# Minibinder designs against a DUF3024 domain-containing protein

The binder covered a mostly helical surface, where leucines and a tyrosine lay among charged side chains, on a DUF3024 domain-containing protein from an unclassified Paenibacillus. All structures and binding outcomes here were computed, not measured.

Target sequence: MAAIERDEFSRYRIGRLLDGYIQLKVPGSMRRDIRLAYCWEENGLTLSELRPALPESGWHSKDIVHFRLNNGKWAVCMKRKGAWSEVPMIPLHGDFEHQLEQVELDRHGLFWGE

Starting minibinder, 92 residues: MSEREKAEERLRRAEARVPEYNNPNFRILKSSARVEGGKYVFSAEVEKKKKDGSVRVYRDSGEIDVEDTQDDNLRLKLLAFFRGIGFIRALF

The two are predicted to dock like this:
């Protein structure tokens, strides 16, 4: 069982960080057209983009990034051929906020497109 | 230093670093970030270079409660706001 699943304080703090990040990245006026969401998993968390499943109701999900926690350090992973692979240009780091900033900066165009 | 003054200093430091992290496909034309009524209040006008070479200008505003924002993540929130204007609106 990953340590992050048992540390309610760390999960709460990261959740508050992500809620604020999402609130500012997706303006309120756009929430009917696009949303960002995250989900805790056994080995970390995944940030996903949601778009309406028109003409149906509901939402289509697209995984953007997975943050994997390994021995107190966060790896940043992108999906390649259906599987999460660590992004070599982003070194491991103990601070989740640091890694989220690297994803936001997206210096190599891996997460947010152009 | 008053709480307002502390918040204003945090905002100034965060704002000064936003241009360092700009995506090469957009440029901030105008920005305002201030403390008003217990909130950080943001507005921006962002120029985005689209794939077809055309340039579009987008405008938006946002706000968050000062009490809900820790010092160490304010810069990330500013980055997210400014890039969100250019990125998200360009999708529609």
């Amino acid at each position: 069982m990953a340590a992050i699943e048992r540390d309610e304080f760390s999960r709460y703090r990261i959740g508050r960080l992500l809620d604020g990040y999402i609130q500012l990245k997706v303006p309120g006026s756009m929430r009917r057209d696009i949303r960002l969401a995250y989900c805790w998993e056994e080995n970390g968390l995944t940030l996903s983009e949601l778009r309406p499943a028109l003409p149906e109701s509901g939402w289509h999900s697209k995984d953007i990034v997975h943050f994997r926690l390994n021995n107190g350090k966060w790896a940043v992973c992108m999906k390649r051929k259906g599987a999460w692979s660590e992004v070599p240009m982003i070194p491991l780091h103990g601070d989740f906020e640091h890694q989220l900033e690297q994803v936001e900066l997206d210096r190599h165009g891996l997460f947010w497109g152009e | 230093m008053s709480e307002r003054e502390k918040a204003e200093e945090r905002l100034r430091r965060a704002e000064a670093r936003v241009p360092e992290y700009n995506n090469p496909n957009f440029r901030i034309l105008k920005s305002s970030a201030r403390v008003e009524g217990g909130k950080y209040v943001f507005s921006a006008e962002v120029e985005k270079k689209k794939k077809d070479g055309s340039v579009r200008v987008y405008r938006d505003s946002g706000e968050i409660d000062v009490e809900d924002t820790q010092d160490d993540n304010l810069r990330l929130k500013l980055l997210a706001f400014f890039r969100g204007i250019g990125f998200i609106r360009a999708l529609f």

Each design substituted binder residues in the incumbent, the best design up to that point, and was compared with it.

## Design 1: L76→I and A80→L

In the binder's second helix, L76 packed against target Y21, L100, E101 and E104, and A80 against target Y21 and K25. According to the prediction, L76→I with A80→L made the binder worse at holding the target. No reliable pose emerged. Leucine may have crowded the alanine's space, though neither change was isolated here.

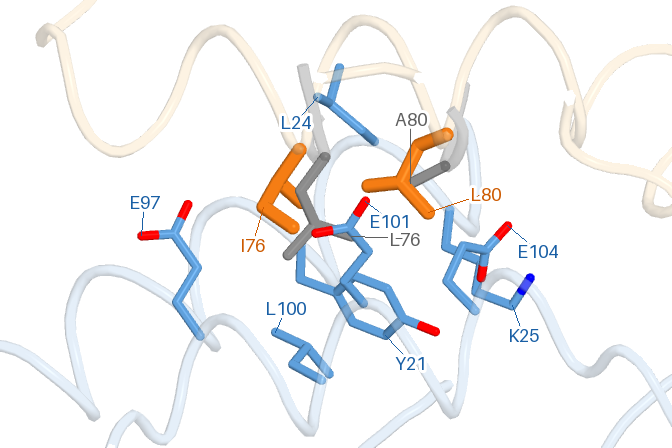
L76→I and A80→L near target Y21, K25 and L100, with old side chains gray, new ones orange and target residues blue. The close-ups each come from a single predicted structure, whose polar contacts are dashed; some don't hold up in repeat predictions, and the text doesn't count them.

## Design 2: F42→I, D60→P, L76→E and F87→Y

Strand residues F42 and D60 touched target L24 and P27 respectively, L76 lay against target Y21 and L100, and F87 in the third helix met target W112. With these substitutions, predicted binding worsened. The binder's placement became uncertain. A charge at 76 or a proline in a strand could each have been responsible.

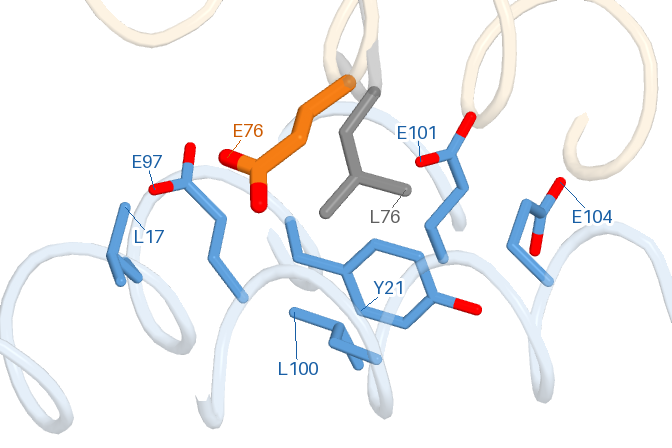
L76→E near target Y21, E97, L100, E101 and E104.

## Design 3: A80→E

A80 presented only a methyl group to target Y21 and K25. Our model suggested that A80→E hindered recognition of the target. No dependable pose was found. Despite the nearby lysine, the spot probably could not accommodate a long, charged side chain.

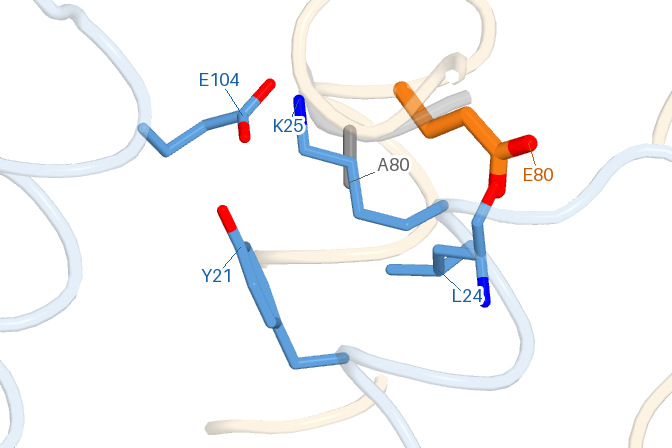
A80→E near target Y21, L24, K25 and E104.

## Design 4: K48→P and A80→V

K48, in the second strand, had no lasting target contact, while A80 rested on target Y21 and K25. Computationally, the binder carrying both substitutions bound unfavorably compared with the incumbent. Its pose was unresolved. Proline may have disturbed the strand, or branched valine may have fitted poorly at 80.

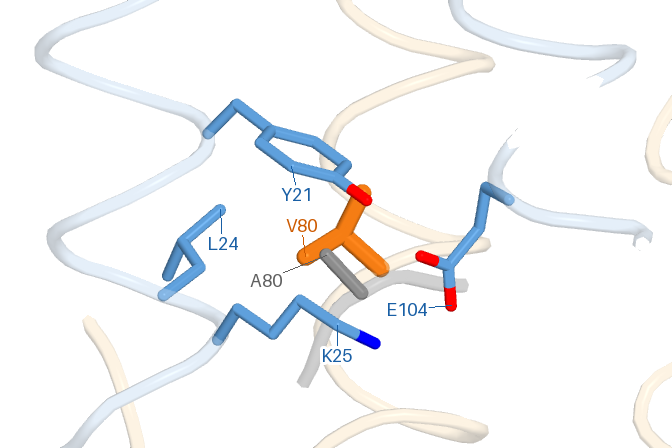
A80→V near target Y21, L24, K25 and E104.

## Design 5: A80→D

Aspartate, shorter than glutamate, replaced the alanine facing target Y21 and K25. The prediction was that A80→D weakened the binder's hold. The model could not place the binder confidently, suggesting that even a short acid was too large or polar here.

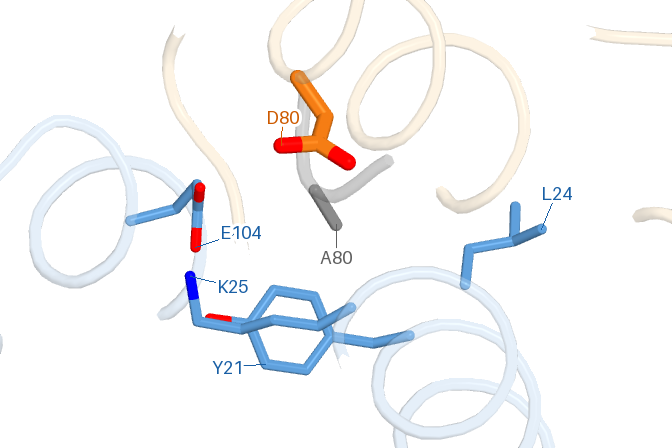
A80→D, laid onto the earlier design's pose, near target Y21 and K25.

## Design 6: N23→R

Loop residue N23 only grazed target E114. With N23→R, predicted binding improved greatly, and this design became the incumbent. The arginine formed a salt bridge with target E114, its reach and positive charge plausibly securing the acidic end of the target chain.

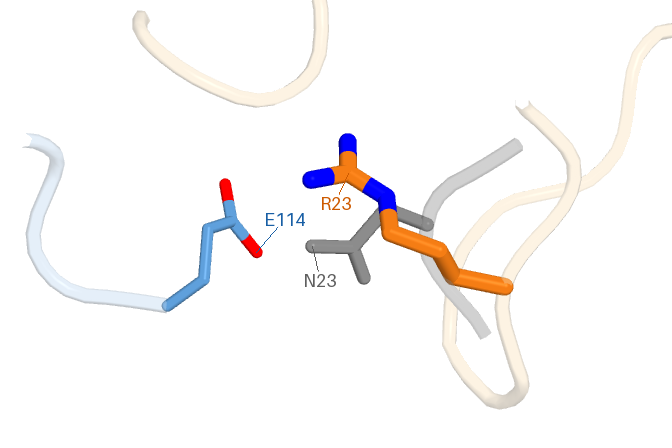
N23→R near target E114, with the old binder laid onto the new pose.

## Design 7: L74→V

L74, in the second helix, made no consistent contact with the target. Our model suggested that L74→V enhanced recognition, and it was carried forward. Valine made no steady contact either. Binder N73 gained a hydrogen bond to target E97 and binder R83 a salt bridge to target E114, while binder D68 lost its bridge to target R16. These shifts did not clearly explain the gain.

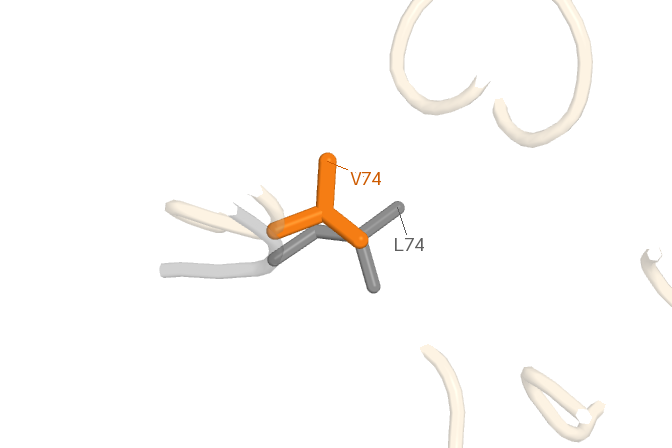
L74→V, with no target residue close enough to draw.

## Design 8: F42→I and F81→T

F42 in the second strand and F81 in the second helix both packed against target L24. Computationally, the double variant bound far less favorably than the incumbent. No credible pose remained, probably because the smaller side chains dismantled the hydrophobic seat for that leucine.

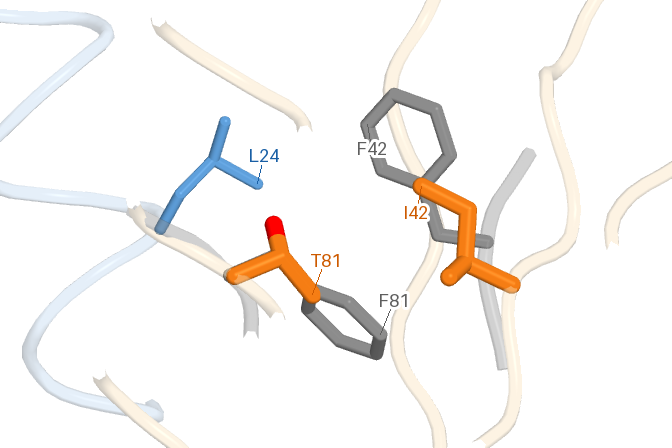
F42→I and F81→T near target L24.

## Design 9: L76→I

L76 now touched target Y21, E97, L100, E101 and E104. According to the prediction, L76→I left the binder about as good at holding the target, and the incumbent stayed. Isoleucine kept target Y21, L100 and E101, which apparently sufficed. This tolerance pointed toward A80→L as the problem in design 1, although the background differed.

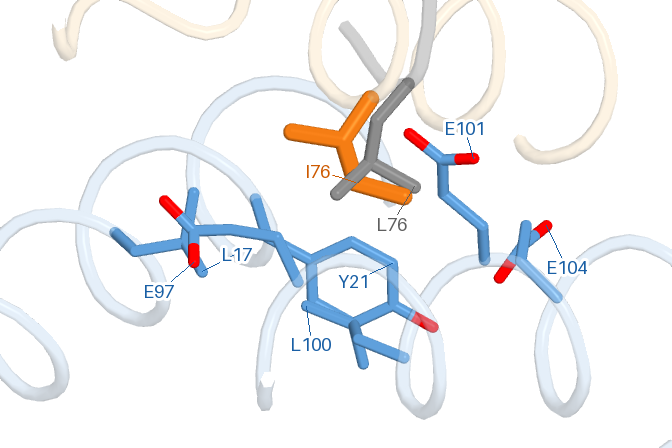
L76→I near target Y21, E97, L100, E101 and E104.

## Design 10: L76→E

L76 lay against target Y21 and L100, flanked by target glutamates. With L76→E, predicted binding worsened sharply. No trustworthy pose was obtained. The substitution likely traded hydrophobic packing for repulsion from target E97, E101 and E104.

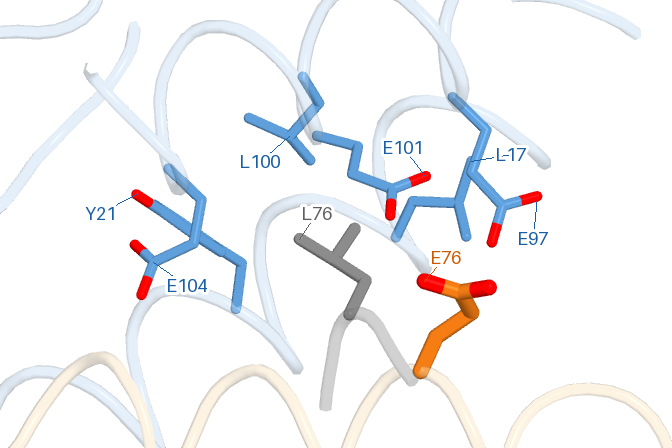
L76→E near target Y21, E97, L100, E101 and E104.

## Design 11: A80→D

In the current incumbent, A80 packed against target Y21. Our model suggested that A80→D severely hindered recognition. The pose was again uncertain, consistent with a tight site that excluded larger side chains.

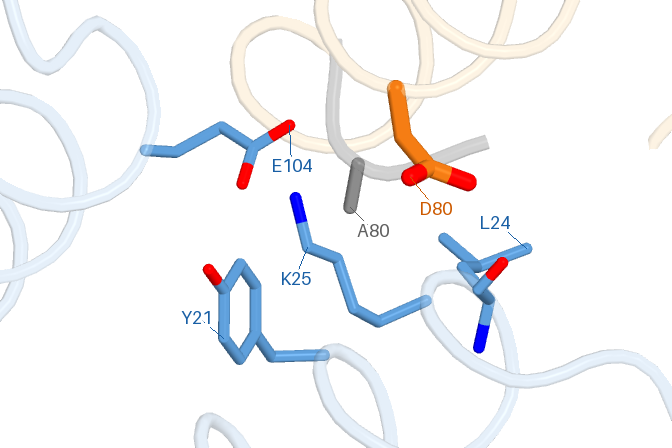
A80→D near target Y21, L24, K25 and E104.

## Design 12: Q70→E, L76→I, I88→N and F92→Q

Loop residue Q70 had no stable contact, and L76 sat against target Y21, L100 and the neighboring glutamates. Near the binder's end, I88 touched target P27, M30 and I34, and F92 touched target M30 and D33. Computationally, the variant bound favorably compared with the incumbent and replaced it.

N88 packed against target M30 and D33 and hydrogen-bonded to the latter. I76 retained target Y21, L100 and E101, while E70 and Q92 had no steady partners. The new hydrogen bond may have helped, but no single substitution could be credited.

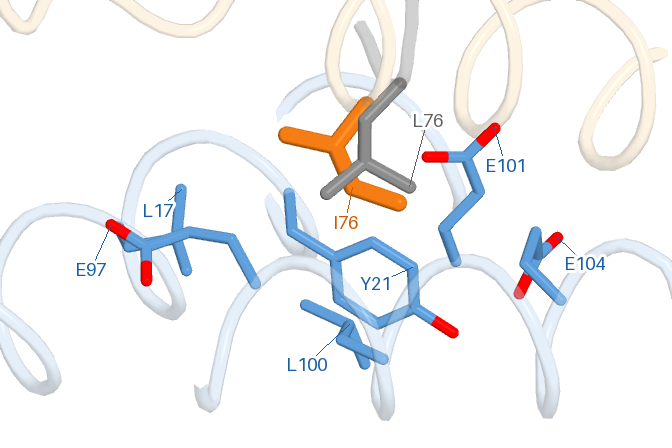
L76→I near target Y21, L100 and E101.

## Design 13: R23→K and R75→S

By now, loop residue R23 sat near the like charge of target R107, while R75 in the second helix formed a salt bridge with target E101. According to the prediction, the pair of substitutions made the binder better at holding the target, and both were kept. K23 hydrogen-bonded to the backbone of target L105 and D106, and S75 had no lasting contact. Those bonds and reduced repulsion may have outweighed the lost bridge.

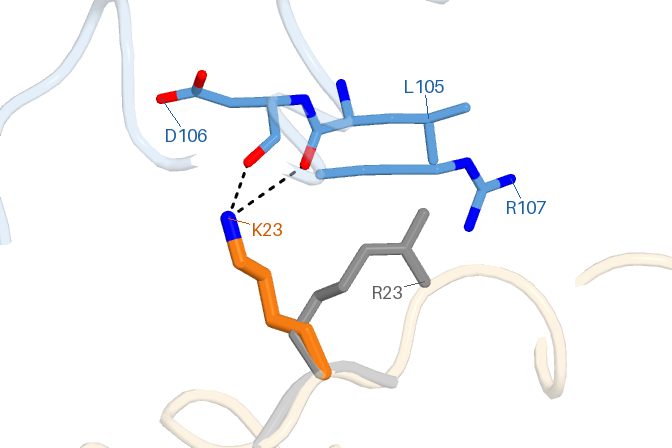
R23→K near target L105, D106 and R107.

## Design 14: R83→L

R83, in the second helix, packed against target E104 and L105 and hydrogen-bonded to their backbone. With R83→L, predicted binding fell steeply. Leucine kept only the packing on target E104. Its side chain cannot donate hydrogen bonds, which likely accounted for much of the loss.

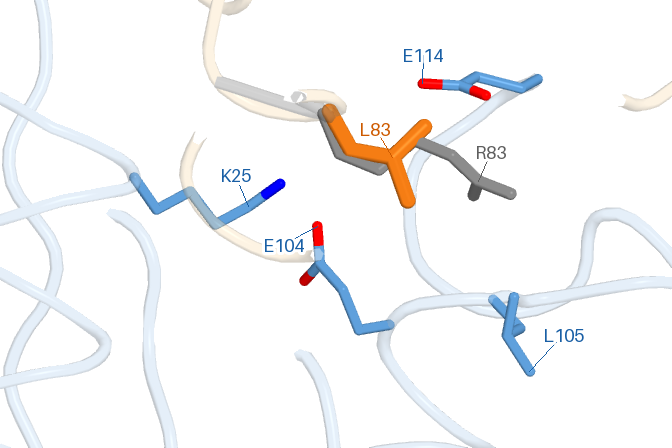
R83→L near target K25, E104, L105 and E114.

## Design 15: F87→H

F87 nestled among target K25, V26, M30, I34 and W112. Our model suggested that F87→H hindered recognition. Histidine touched only target I34, so the smaller, more polar ring apparently filled this largely hydrophobic pocket poorly.

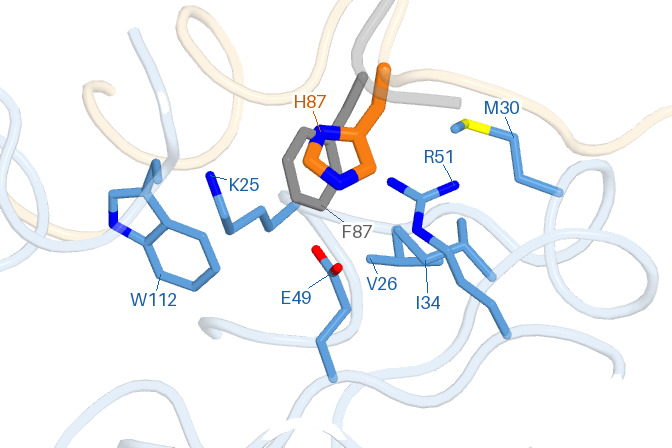
F87→H near target K25, V26, M30, I34 and W112.

## Design 16: N73→Y, L79→V, R83→V and N88→D

Loop residue N73 brushed target L17 and E97. L79 and R83 packed against target E104 and L105, with R83 also bonding to their backbone, and N88 hydrogen-bonded to target D33. Computationally, this variant bound much less favorably than the incumbent. It had no reliable pose. Losing R83 had already been costly alone, and D88 may also have repelled target D33.

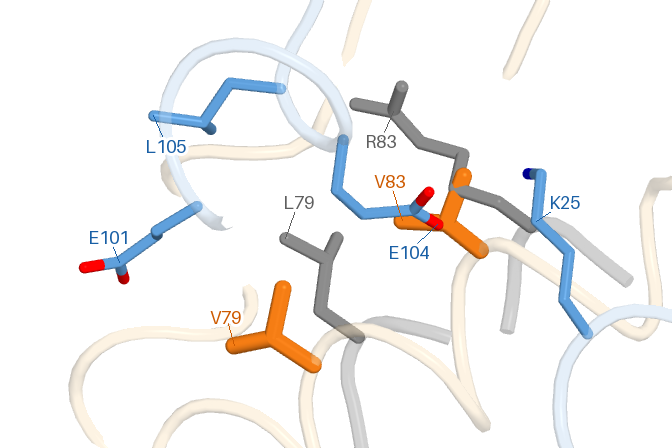
L79→V and R83→V near target K25, E101, E104 and L105.

## Design 17: F81→L

F81 packed against target L24 alongside binder F42. According to the prediction, F81→L made the binder far worse at holding the target. Leucine scarcely reached target L24, and binder F42 lost its contact too. The ring at 81 thus seemed to support the whole seat, and new salt bridges elsewhere did not compensate.

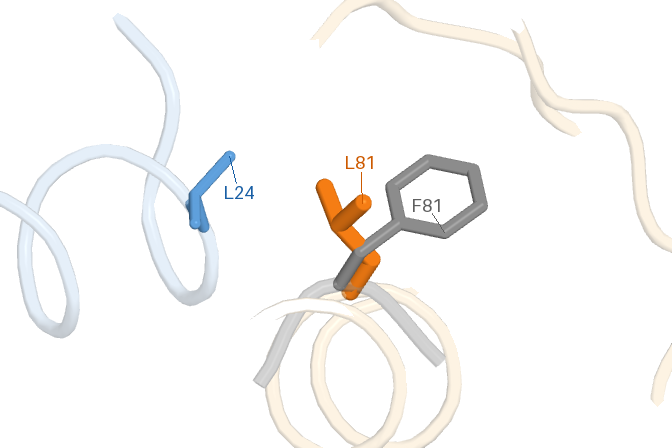
F81→L near target L24.

## Design 18: R17→P, L79→I, N88→V and L91→M

R17, in the first helix, formed a salt bridge with target E101, and L79 packed against target E104 and L105. In the third helix, N88 hydrogen-bonded to target D33, and L91 touched target D33 and R51. With these substitutions, predicted binding worsened greatly.

P17 and M91 had no steady contacts, I79 kept its partners, and V88 packed against target M30 and I34 without the hydrogen bond. Lost polar contacts or a proline-distorted helix could have been the cause.

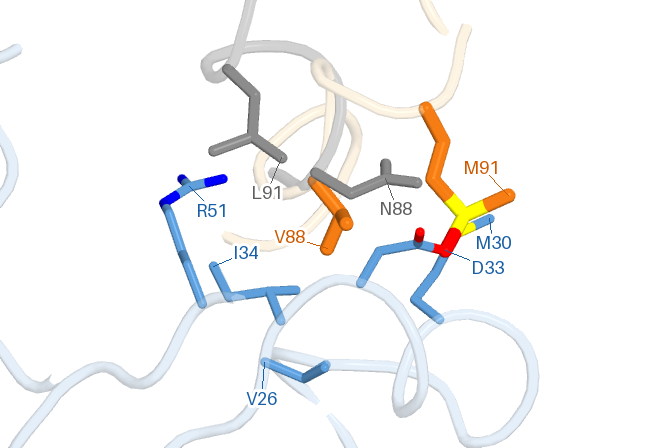
N88→V and L91→M near target M30, D33, I34 and R51.

## What the target wanted from a binder

Design 13 was best overall, with a confidently modelled interface and far better predicted binding than the start. It carried N23→K, Q70→E, L74→V, R75→S, L76→I, I88→N and F92→Q.

Final sequence: MSEREKAEERLRRAEARVPEYNKPNFRILKSSARVEGGKYVFSAEVEKKKKDGSVRVYRDSGEIDVEDTEDDNVSIKLLAFFRGIGFNRALQ

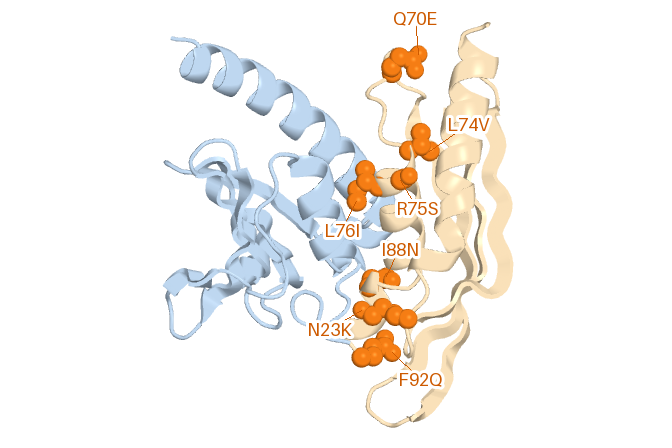
The final complex, with the target pale blue, the binder pale orange and side chains that differ from the start as orange spheres.

The predictions favored a hydrophobic center on the binder: phenylalanine at 81, with F42 beside it, against target L24; small alanine at 80 against target Y21; leucine or isoleucine at 76 against target L100; and phenylalanine at 87 in the pocket lined by target M30, I34 and W112.

Around that center, they favored arginine at 83 for the backbone of target E104 and L105, and a basic residue at 23 for target E114 or the backbone of target L105 and D106. Asparagine at 88 appeared to suit target D33, though it was never tested alone.

The changes to avoid, by these predictions, were acids at 76 or 80, probably any added bulk at 80, smaller side chains at 81 or 87, and nonpolar replacements at 83.